Side-chain swaps in a minibinder against an Rrf2 family regulator

The target is a bacterial transcriptional regulator of the Rrf2 family, possibly a single domain of the full protein. Its site is mostly helical, combining hydrophobic and charged side chains with neighbouring loops. Nothing here is assayed: all structures and effects on binding are model predictions.

Target sequence: MRLSCRGRYVTRAMIELALHHGKEPLPLATIEKNQGISKKYLTQLMGVLKLTGLIRVVRGKNGGYLLARAPSEITLADILYAVEGDMSLIDCVKDAKLCYRSDECISRPTWVELSELIKDYLGTTTLEDILKKGIFLQMSGANK

Starting binder, a helical design of 63 residues: DEDFAEEFLDAFQSDDDEEIMEYILRRGRIIAKETGMSRRDALREAISEFFMYVAIEFIMEDD

Predicted starting complex, target first:
């Protein structure tokens, strides 16, 4: 599962929609302003999210975007798989040269272990979990 | 404190999966040392921490 720029932007857009869940549809222009990306690119990302059933589009003057399901029903894995397709974050650990760029070479067992932990986290962490933890961290001022 | 936020932003904005993985491993080692929790638990905490900064950055209105 890749943590590409596309994955980061779509995750942020979904978090924004989750914060507005139960309210009016969120206009594209608002998401564009908040994310700082082009309307064209954002429209493409939202198209993928609609096609995969993660969001709904409401047409008209007061239209915009909504989550298709409650934040408690959408995992981070759901979002990243929708945008990145059939990709694995560490599936490509196939060669010792994978560790060539750091002063300290990460062993293949460590890469596999970390990849599995990330997959588990993404597959069990919902948008609601992120919102609850994010609000708590912001309220407590914890920057560690 | 502020230095940690800069290191996170550099890793989060990277298109290099190896840099992200190395950052998480480094955080995991620090967490294990400071808390005494197991290596596996420290890595899970580092992963949670990494993805929680996505939410914090977005929720903060001062971009």
């Amino acid at each position: 599962m890749r943590l590409s720029c596309r994955g980061r932007y779509v995750t942020r857009a979904m978090i924004e929609l989750a914060l507005h869940h139960g309210k009016e549809p969120l206009p594209l222009a608002t998401i564009e302003k908040n994310q700082g990306i082009s309307k064209k690119y954002l429209t493409q990302l939202m198209g993928v999210l609609k096609l995969t059933g993660l969001i709904r589009v409401v047409r008209g003057k007061n239209g915009g975007y909504l989550l298709a399901r409650a934040p408690s029903e959408i995992t981070l894995a759901d979002i990243l798989y929708a945008v990145e397709g059939d990709m694995s974050l560490i599936d490509c650990v196939k060669d010792a040269k994978l560790c060539y760029r750091s002063d300290e070479c990460i062993s293949r067992p460590t890469w596999v272990e970390l990849s599995e932990l990330i997959k588990d986290y993404l597959g069990t962490t919902t948008l609601e979990d992120i919102l609850k933890k994010g609000i708590f961290l912001q309220m407590s001022g914890a920057n560690k | 404190d502020e230095d940690f936020a800069e290191e996170f932003l550099d890793a989060f904005q990277s298109d290099d999966d190896e840099e992200i993985m190395e950052y998480i491993l480094r955080r995991g080692r620090i967490i294990a040392k400071e808390t005494g929790m197991s290596r596996r638990d420290a890595l899970r905490e580092a992963i949670s921490e990494f993805f929680m900064y996505v939410a914090i950055e977005f929720i903060m209105e001062d971009d």

Each mutant carries swaps made in the running best, initially the starting binder, and replaces it only if predicted to be better.

E19D+E49D ties with the running best in predicted binding. Binder Glu19 forms a salt bridge with target Arg101, which the shorter Asp hardly reaches, while position 49 stays peripheral. The bridge appears dispensable.

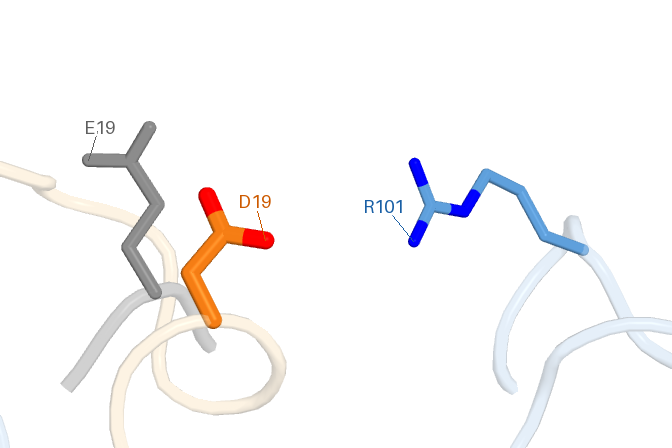
E19D beside target Arg101, with the old side chain gray, the new one orange and the target blue. These views use one predicted model apiece and draw its polar contacts as dashes; the discussion ignores those that don't recur across predictions.

The predicted effect of Q13E+F51A on binding is a large reduction. The mutant cannot be placed reliably on the target. Binder Gln13 only grazes the target, whereas Phe51, in helix 3, lies against target Tyr121 and Leu122, making the lost ring the likelier cause.

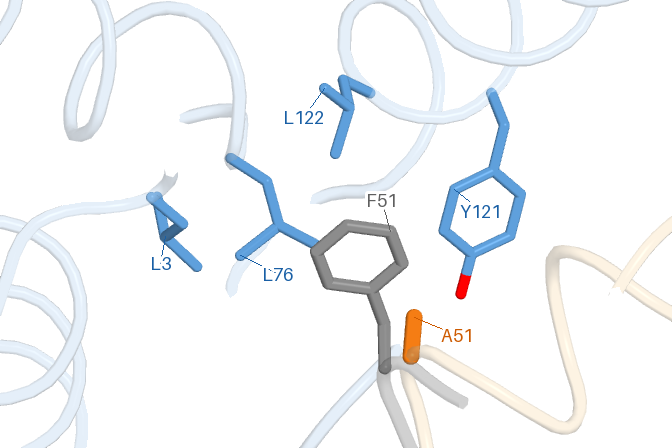
F51A with target Leu3, Leu76, Tyr121 and Leu122.

The sequence containing E19A+R44H is predicted to bind about as tightly as the running best. The swaps give up contacts with target Arg101 and Leu117, respectively. The binder shifts and picks up target Met1, Arg2 and Leu3, which may compensate.

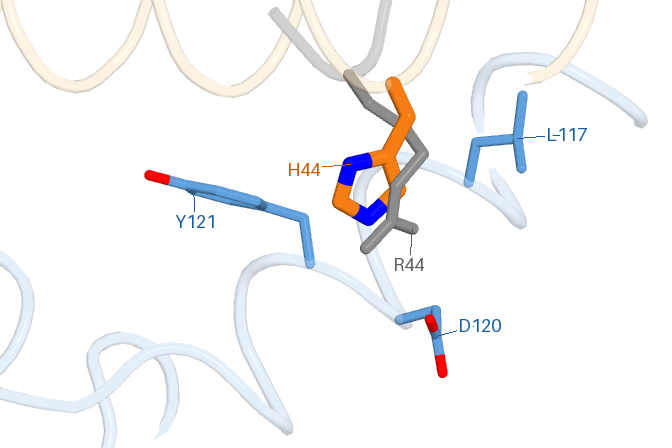
R44H with target Leu117, Asp120 and Tyr121.

Computed against the running best, D16N+D17E is flat for binding. Neutral Asn16 loses the binder's loop salt bridge to target Arg101, while the longer Glu17 hydrogen-bonds to the backbone of target Met1 and Arg2. Loss and gain may cancel.

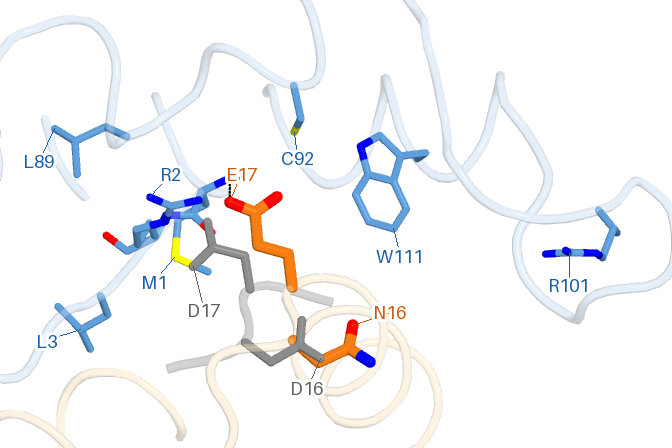
D16N+D17E with target Met1, Arg2, Leu3 and Arg101.

With D16F+L25K in place, predicted engagement is far worse, and no dependable binding arrangement emerges. Binder Leu25, in helix 2, normally rests on target Ile106, Thr110 and Leu114. A charge on this largely nonpolar patch is probably costly, though Phe16 also removes a salt bridge and may contribute.

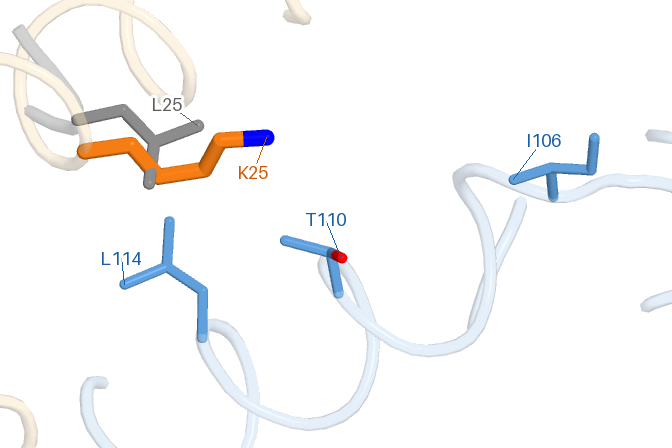
L25K with target Ile106, Thr110 and Leu114.

F4Q+L25R+F58Y versus the running best gives a predicted advantage to the running best. Binder Arg25 keeps target Thr110 and Leu114 but loses Ile106, again suggesting that charge fits poorly. Binder Tyr58 also leaves target Ile15 and Glu16 for Arg12, Asn34 and Gln35, so the blame is uncertain. Position 4 makes no lasting contact.

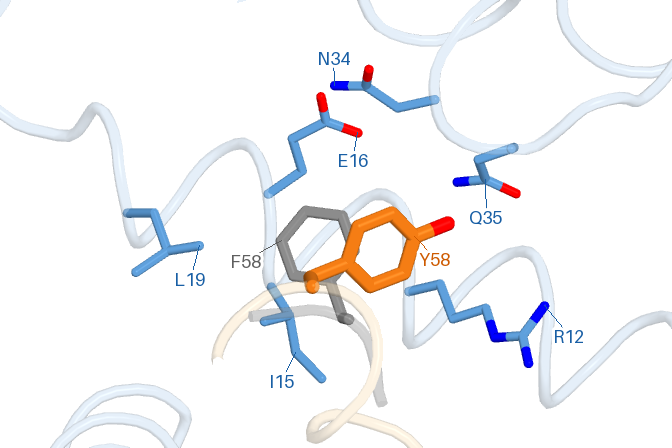
F58Y with target Arg12, Ile15, Glu16, Asn34 and Gln35.

The predicted effect of M52E+F58W is neutral. Binder Glu52 keeps target Lys133 but trades Ile130 for Leu137. The binder repositions, with Trp58 on target Leu3, Arg8 and Thr11, while losses such as binder Ile24 leaving target Leu114 may offset this new packing.

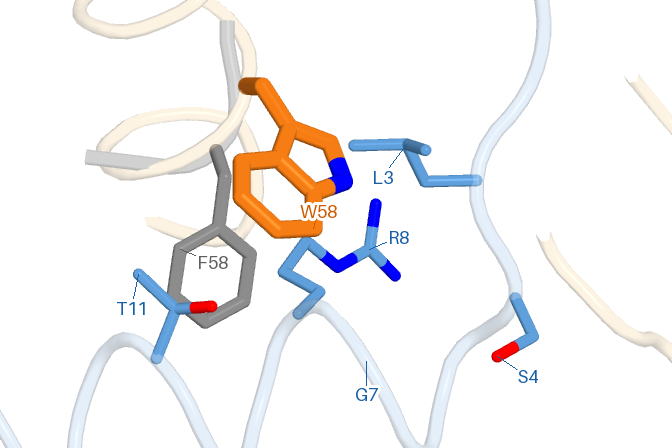
F58W with target Leu3, Gly7, Arg8 and Thr11, the old binder overlaid on the new pose.

The sequence containing D1H+F12S+F51R is predicted to bind far more loosely, without a credible pose. Binder position 1 lies off the interface, but Ser12 removes a ring from target Arg8 and Arg51 brings charge to target Tyr121 and Leu122. Either could be responsible.

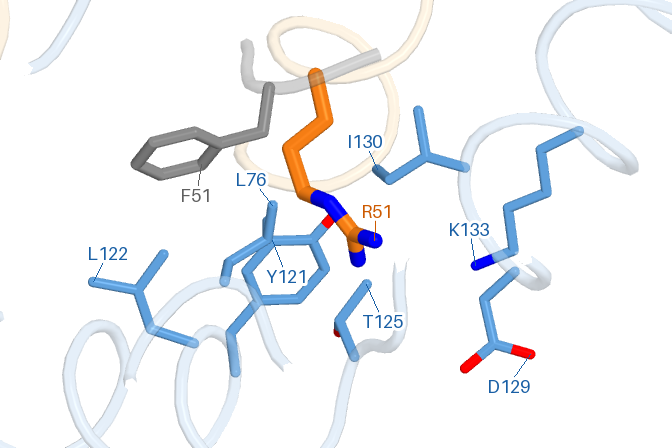
F51R overlaid on the earlier pose, with target Leu76, Tyr121 and Leu122.

The computed outcome of F12Y+F51M is negative for binding. Binder Tyr12 loses target Arg8, and Met51 holds target Tyr121 but trades Leu122 for Met1. The pose moves, taking binder Ile24 and Ile47 off target Leu114. A flexible nonpolar chain may be an incomplete substitute for Phe51, although that swap is not isolated.

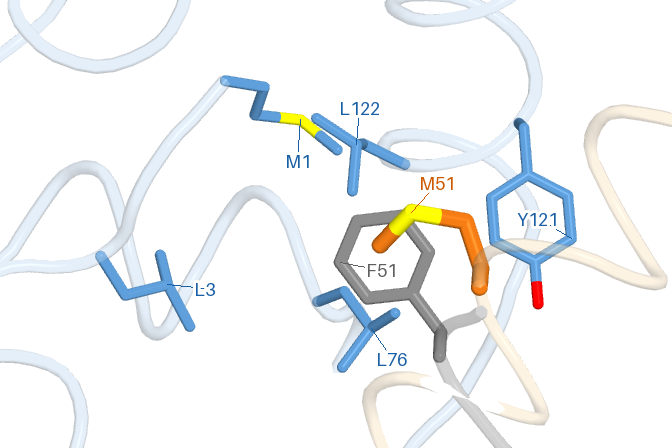
F51M with target Met1, Leu3, Tyr121 and Leu122.

With D15G+A55L in place, the target is predicted to be engaged better, and this mutant becomes the running best. Binder Leu55 packs against target Ile130, which Ala only brushes. Gly15 surrenders a salt bridge to target Arg8, and the binder resettles with Phe12 and Phe58 on target Leu3. Added hydrophobic contact and a more flexible loop are both plausible causes.

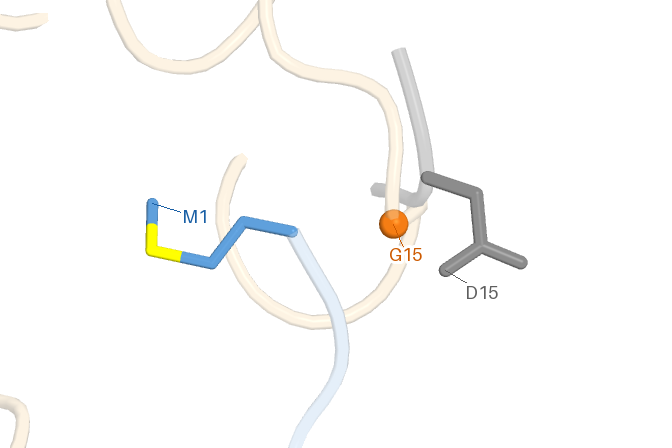
D15G near target Met1, the old binder overlaid on the new pose.

D17V+I59A versus the running best gives a predicted advantage to the mutant, which is carried forward. Binder Val17 exchanges a hydrogen bond to the backbone of target Met1 for packing on target Ser88, Leu89 and Trp111, retaining Cys92. Ala59 withdraws from target Ile15, and binder Phe51 and Met52 gain target Leu80 and Ile135, respectively. The smaller residue may let helix 3 seat more closely.

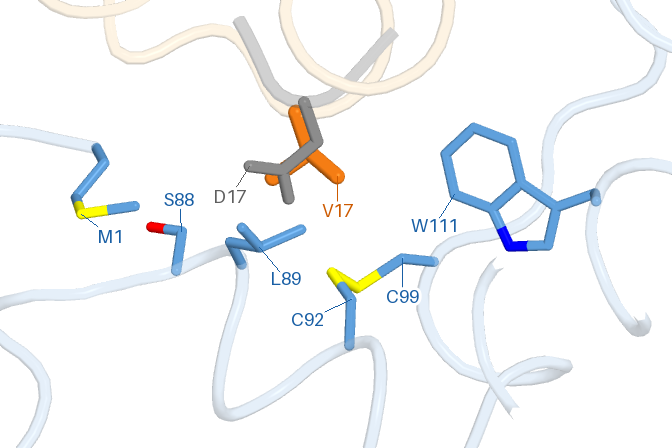
D17V with target Met1, Ser88, Leu89, Cys92 and Trp111.

The predicted effect of I20L+R39H is a large reduction in binding. Binder His39, shorter and mostly neutral, loses the salt bridge from Arg to target Glu113. Position 20 is marginal with either residue, but binder Glu22 and Leu25 both leave target Ile106, so disturbed helix 2 packing may also matter.

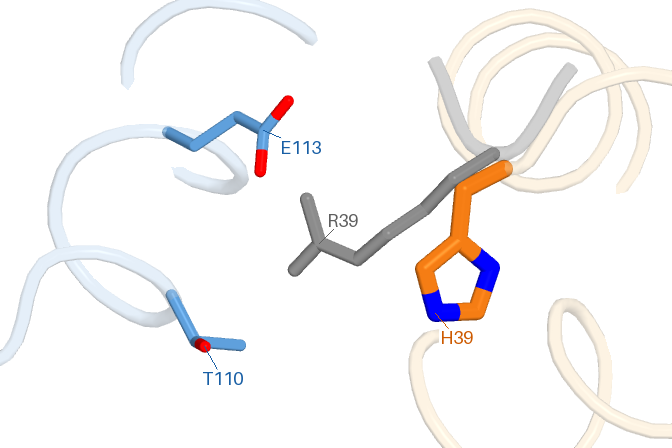
R39H with target Thr110 and Glu113.

The sequence containing E22R+M52E+F58W is predicted to bind more tightly and becomes the running best. Binder Arg22 keeps target Ile106 and adds hydrogen bonds to target Ser102 and the Glu104 backbone. Trp58 retains the contacts of Phe with target Leu3, Gly7, Arg8 and Thr11, adding Leu80 and a backbone hydrogen bond with Arg8. Glu52 loosens its hold on target Lys133 and Ile135. The earlier tie for M52E+F58W points toward Arg22, but the background and pose have since changed.

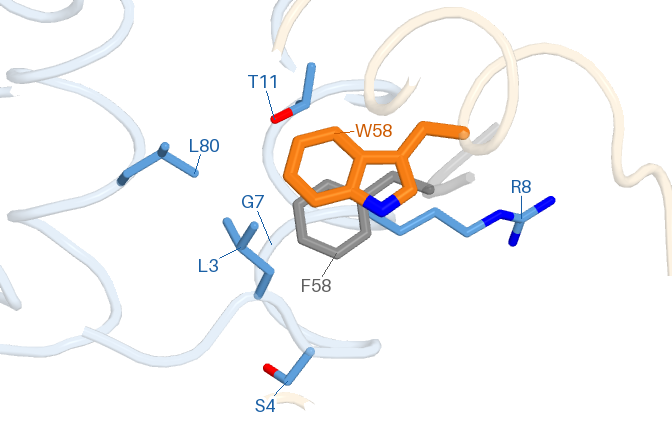
F58W with target Leu3, Gly7, Arg8, Thr11 and Leu80.

Computed against the running best, V17D+E61G is flat for binding. Binder Asp17 loses target Trp111 but recovers the hydrogen bond to the backbone of target Met1, and Gly61 replaces Trp58 in bonding to target Arg8. Position 17 seems to accept either chemistry, which hints that I59A contributes to the earlier gain.

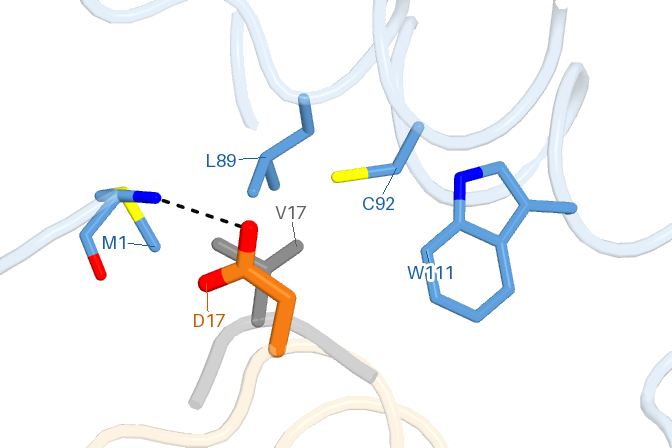
V17D with target Met1, Leu89, Cys92 and Trp111.

With L43R+I47V+M60Q in place, predicted engagement matches the running best. Binder Arg43 trades packing on target Leu117 for a salt bridge to Glu113. The smaller Val47 loses target Leu114 but keeps Leu117, Ile118 and Tyr121, and Gln60 makes a backbone hydrogen bond with target Arg8. Polar gains may balance the lost packing.

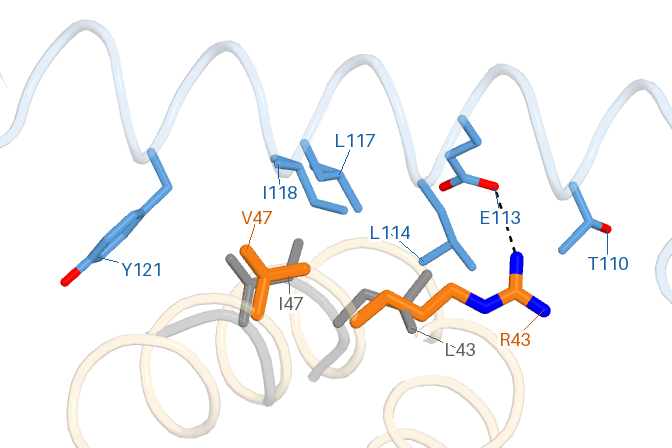
L43R+I47V with target Glu113, Leu114, Leu117, Ile118 and Tyr121.

R40Y+S48A+A59M versus the running best leaves the predicted advantage with the running best. Binder Tyr40 loses a salt bridge to target Glu113, while Ala48 stays on target Tyr121. Met59 moves from target Ile135 and Phe136 toward Thr11, Arg12, Ile15 and Met139, and binder Leu55 and Ile56 also lose that Ile135–Phe136 loop. The extra bulk may pry helix 3 away.

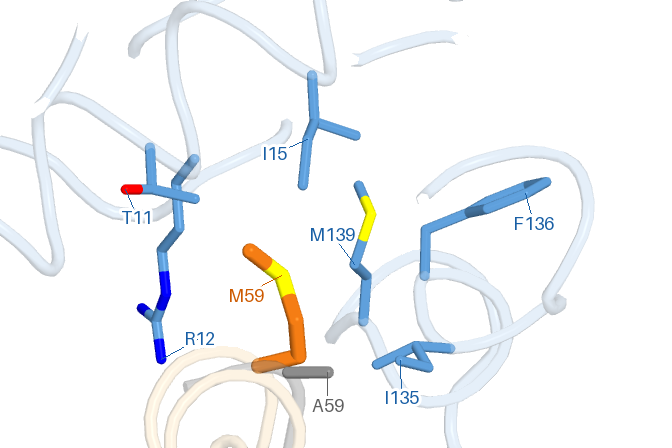
A59M with target Thr11, Arg12, Ile15, Ile135, Phe136 and Met139.

The predicted effect of I20L+L43R is a reduction in binding. Binder Arg43 again pairs with target Glu113, but Arg39 loses its own bridge, and Ile24 and Ile47 leave target Leu114. Because L43R also appears in a tie, suspicion falls on Leu20. It has no stable target contact, so any effect is probably indirect.

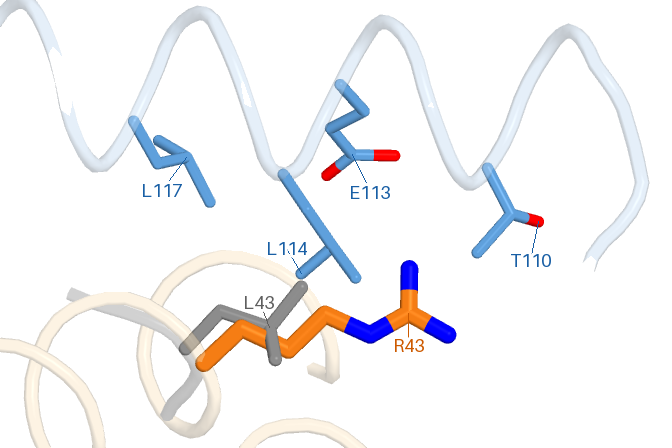
L43R with target Thr110, Glu113, Leu114 and Leu117.

The sequence containing R39K+L43V+A59L is predicted to bind far more loosely. Despite its charge, binder Lys39 does not hold target Glu113, and Leu59, like Met, loses target Ile135 and Phe136. Val43 stays on target Leu117. Both losses recur from earlier weakened mutants, but their shares cannot be separated.

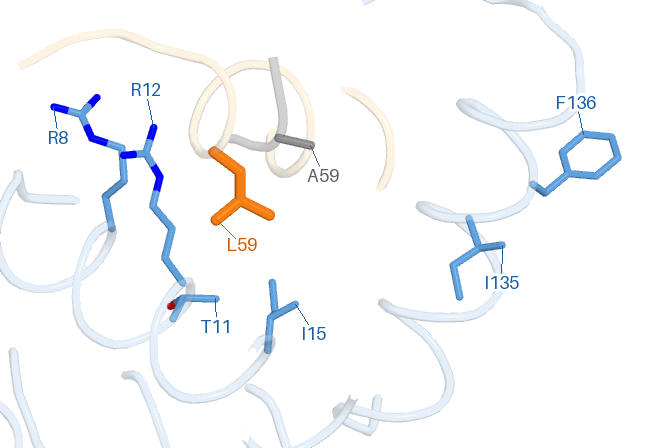
A59L with target Thr11, Arg12, Ile135 and Phe136.

The computed outcome of M60Q+D63N is flat for binding. Binder Gln60 gains a backbone hydrogen bond with target Arg8 as Trp58 loses one, and position 63 stays clear of the target. The binder's tail appears tolerant.

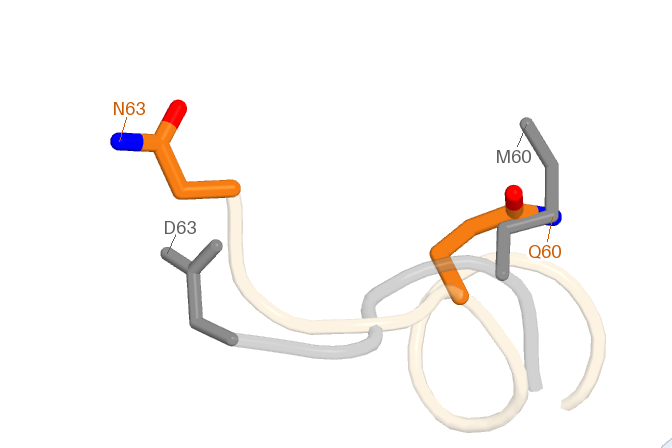
M60Q+D63N, with no target residue close enough to be drawn.

The overall best carries D15G+D17V+E22R+M52E+A55L+F58W+I59A. It is predicted to bind far better than the start, with a confidently modelled interface.

Final binder: DEDFAEEFLDAFQSGDVEEIMRYILRRGRIIAKETGMSRRDALREAISEFFEYVLIEWAMEDD

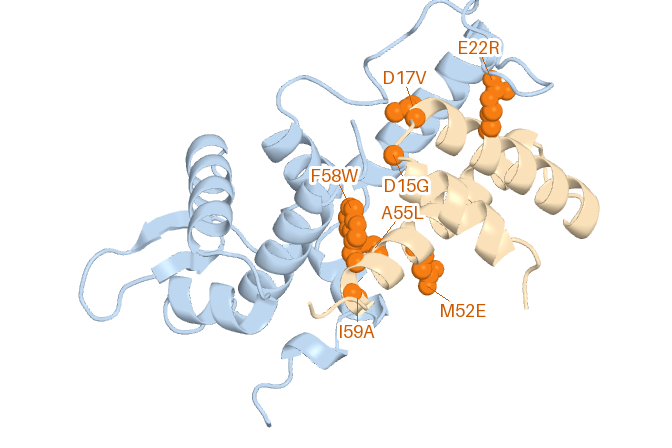
The final complex, with the target pale blue, the binder pale orange and side chains that differ from the start as orange spheres.

The predictions favor a hydrophobic core in which binder Met21, Ile24, Leu25, Ile47 and Phe51 cover target Ile106, Trp111, Leu114, Leu117, Ile118, Tyr121 and Leu122. Toward the end of binder helix 3, they favor Leu55 against target Ile130 and Phe136, a large aromatic at 58 against target Leu3 through Thr11, and a small Ala59 beside target Ile135 and Phe136. At the rim, they favor binder Arg39 paired with target Glu113, and Arg22 reaching target Ser102 and Glu104. Salt bridges to target Arg101 look optional. Although the swaps are only tested in combination, the predictions argue against charge at binder position 25, replacing Phe51 or Arg39, bulk at 59 and Leu at 20.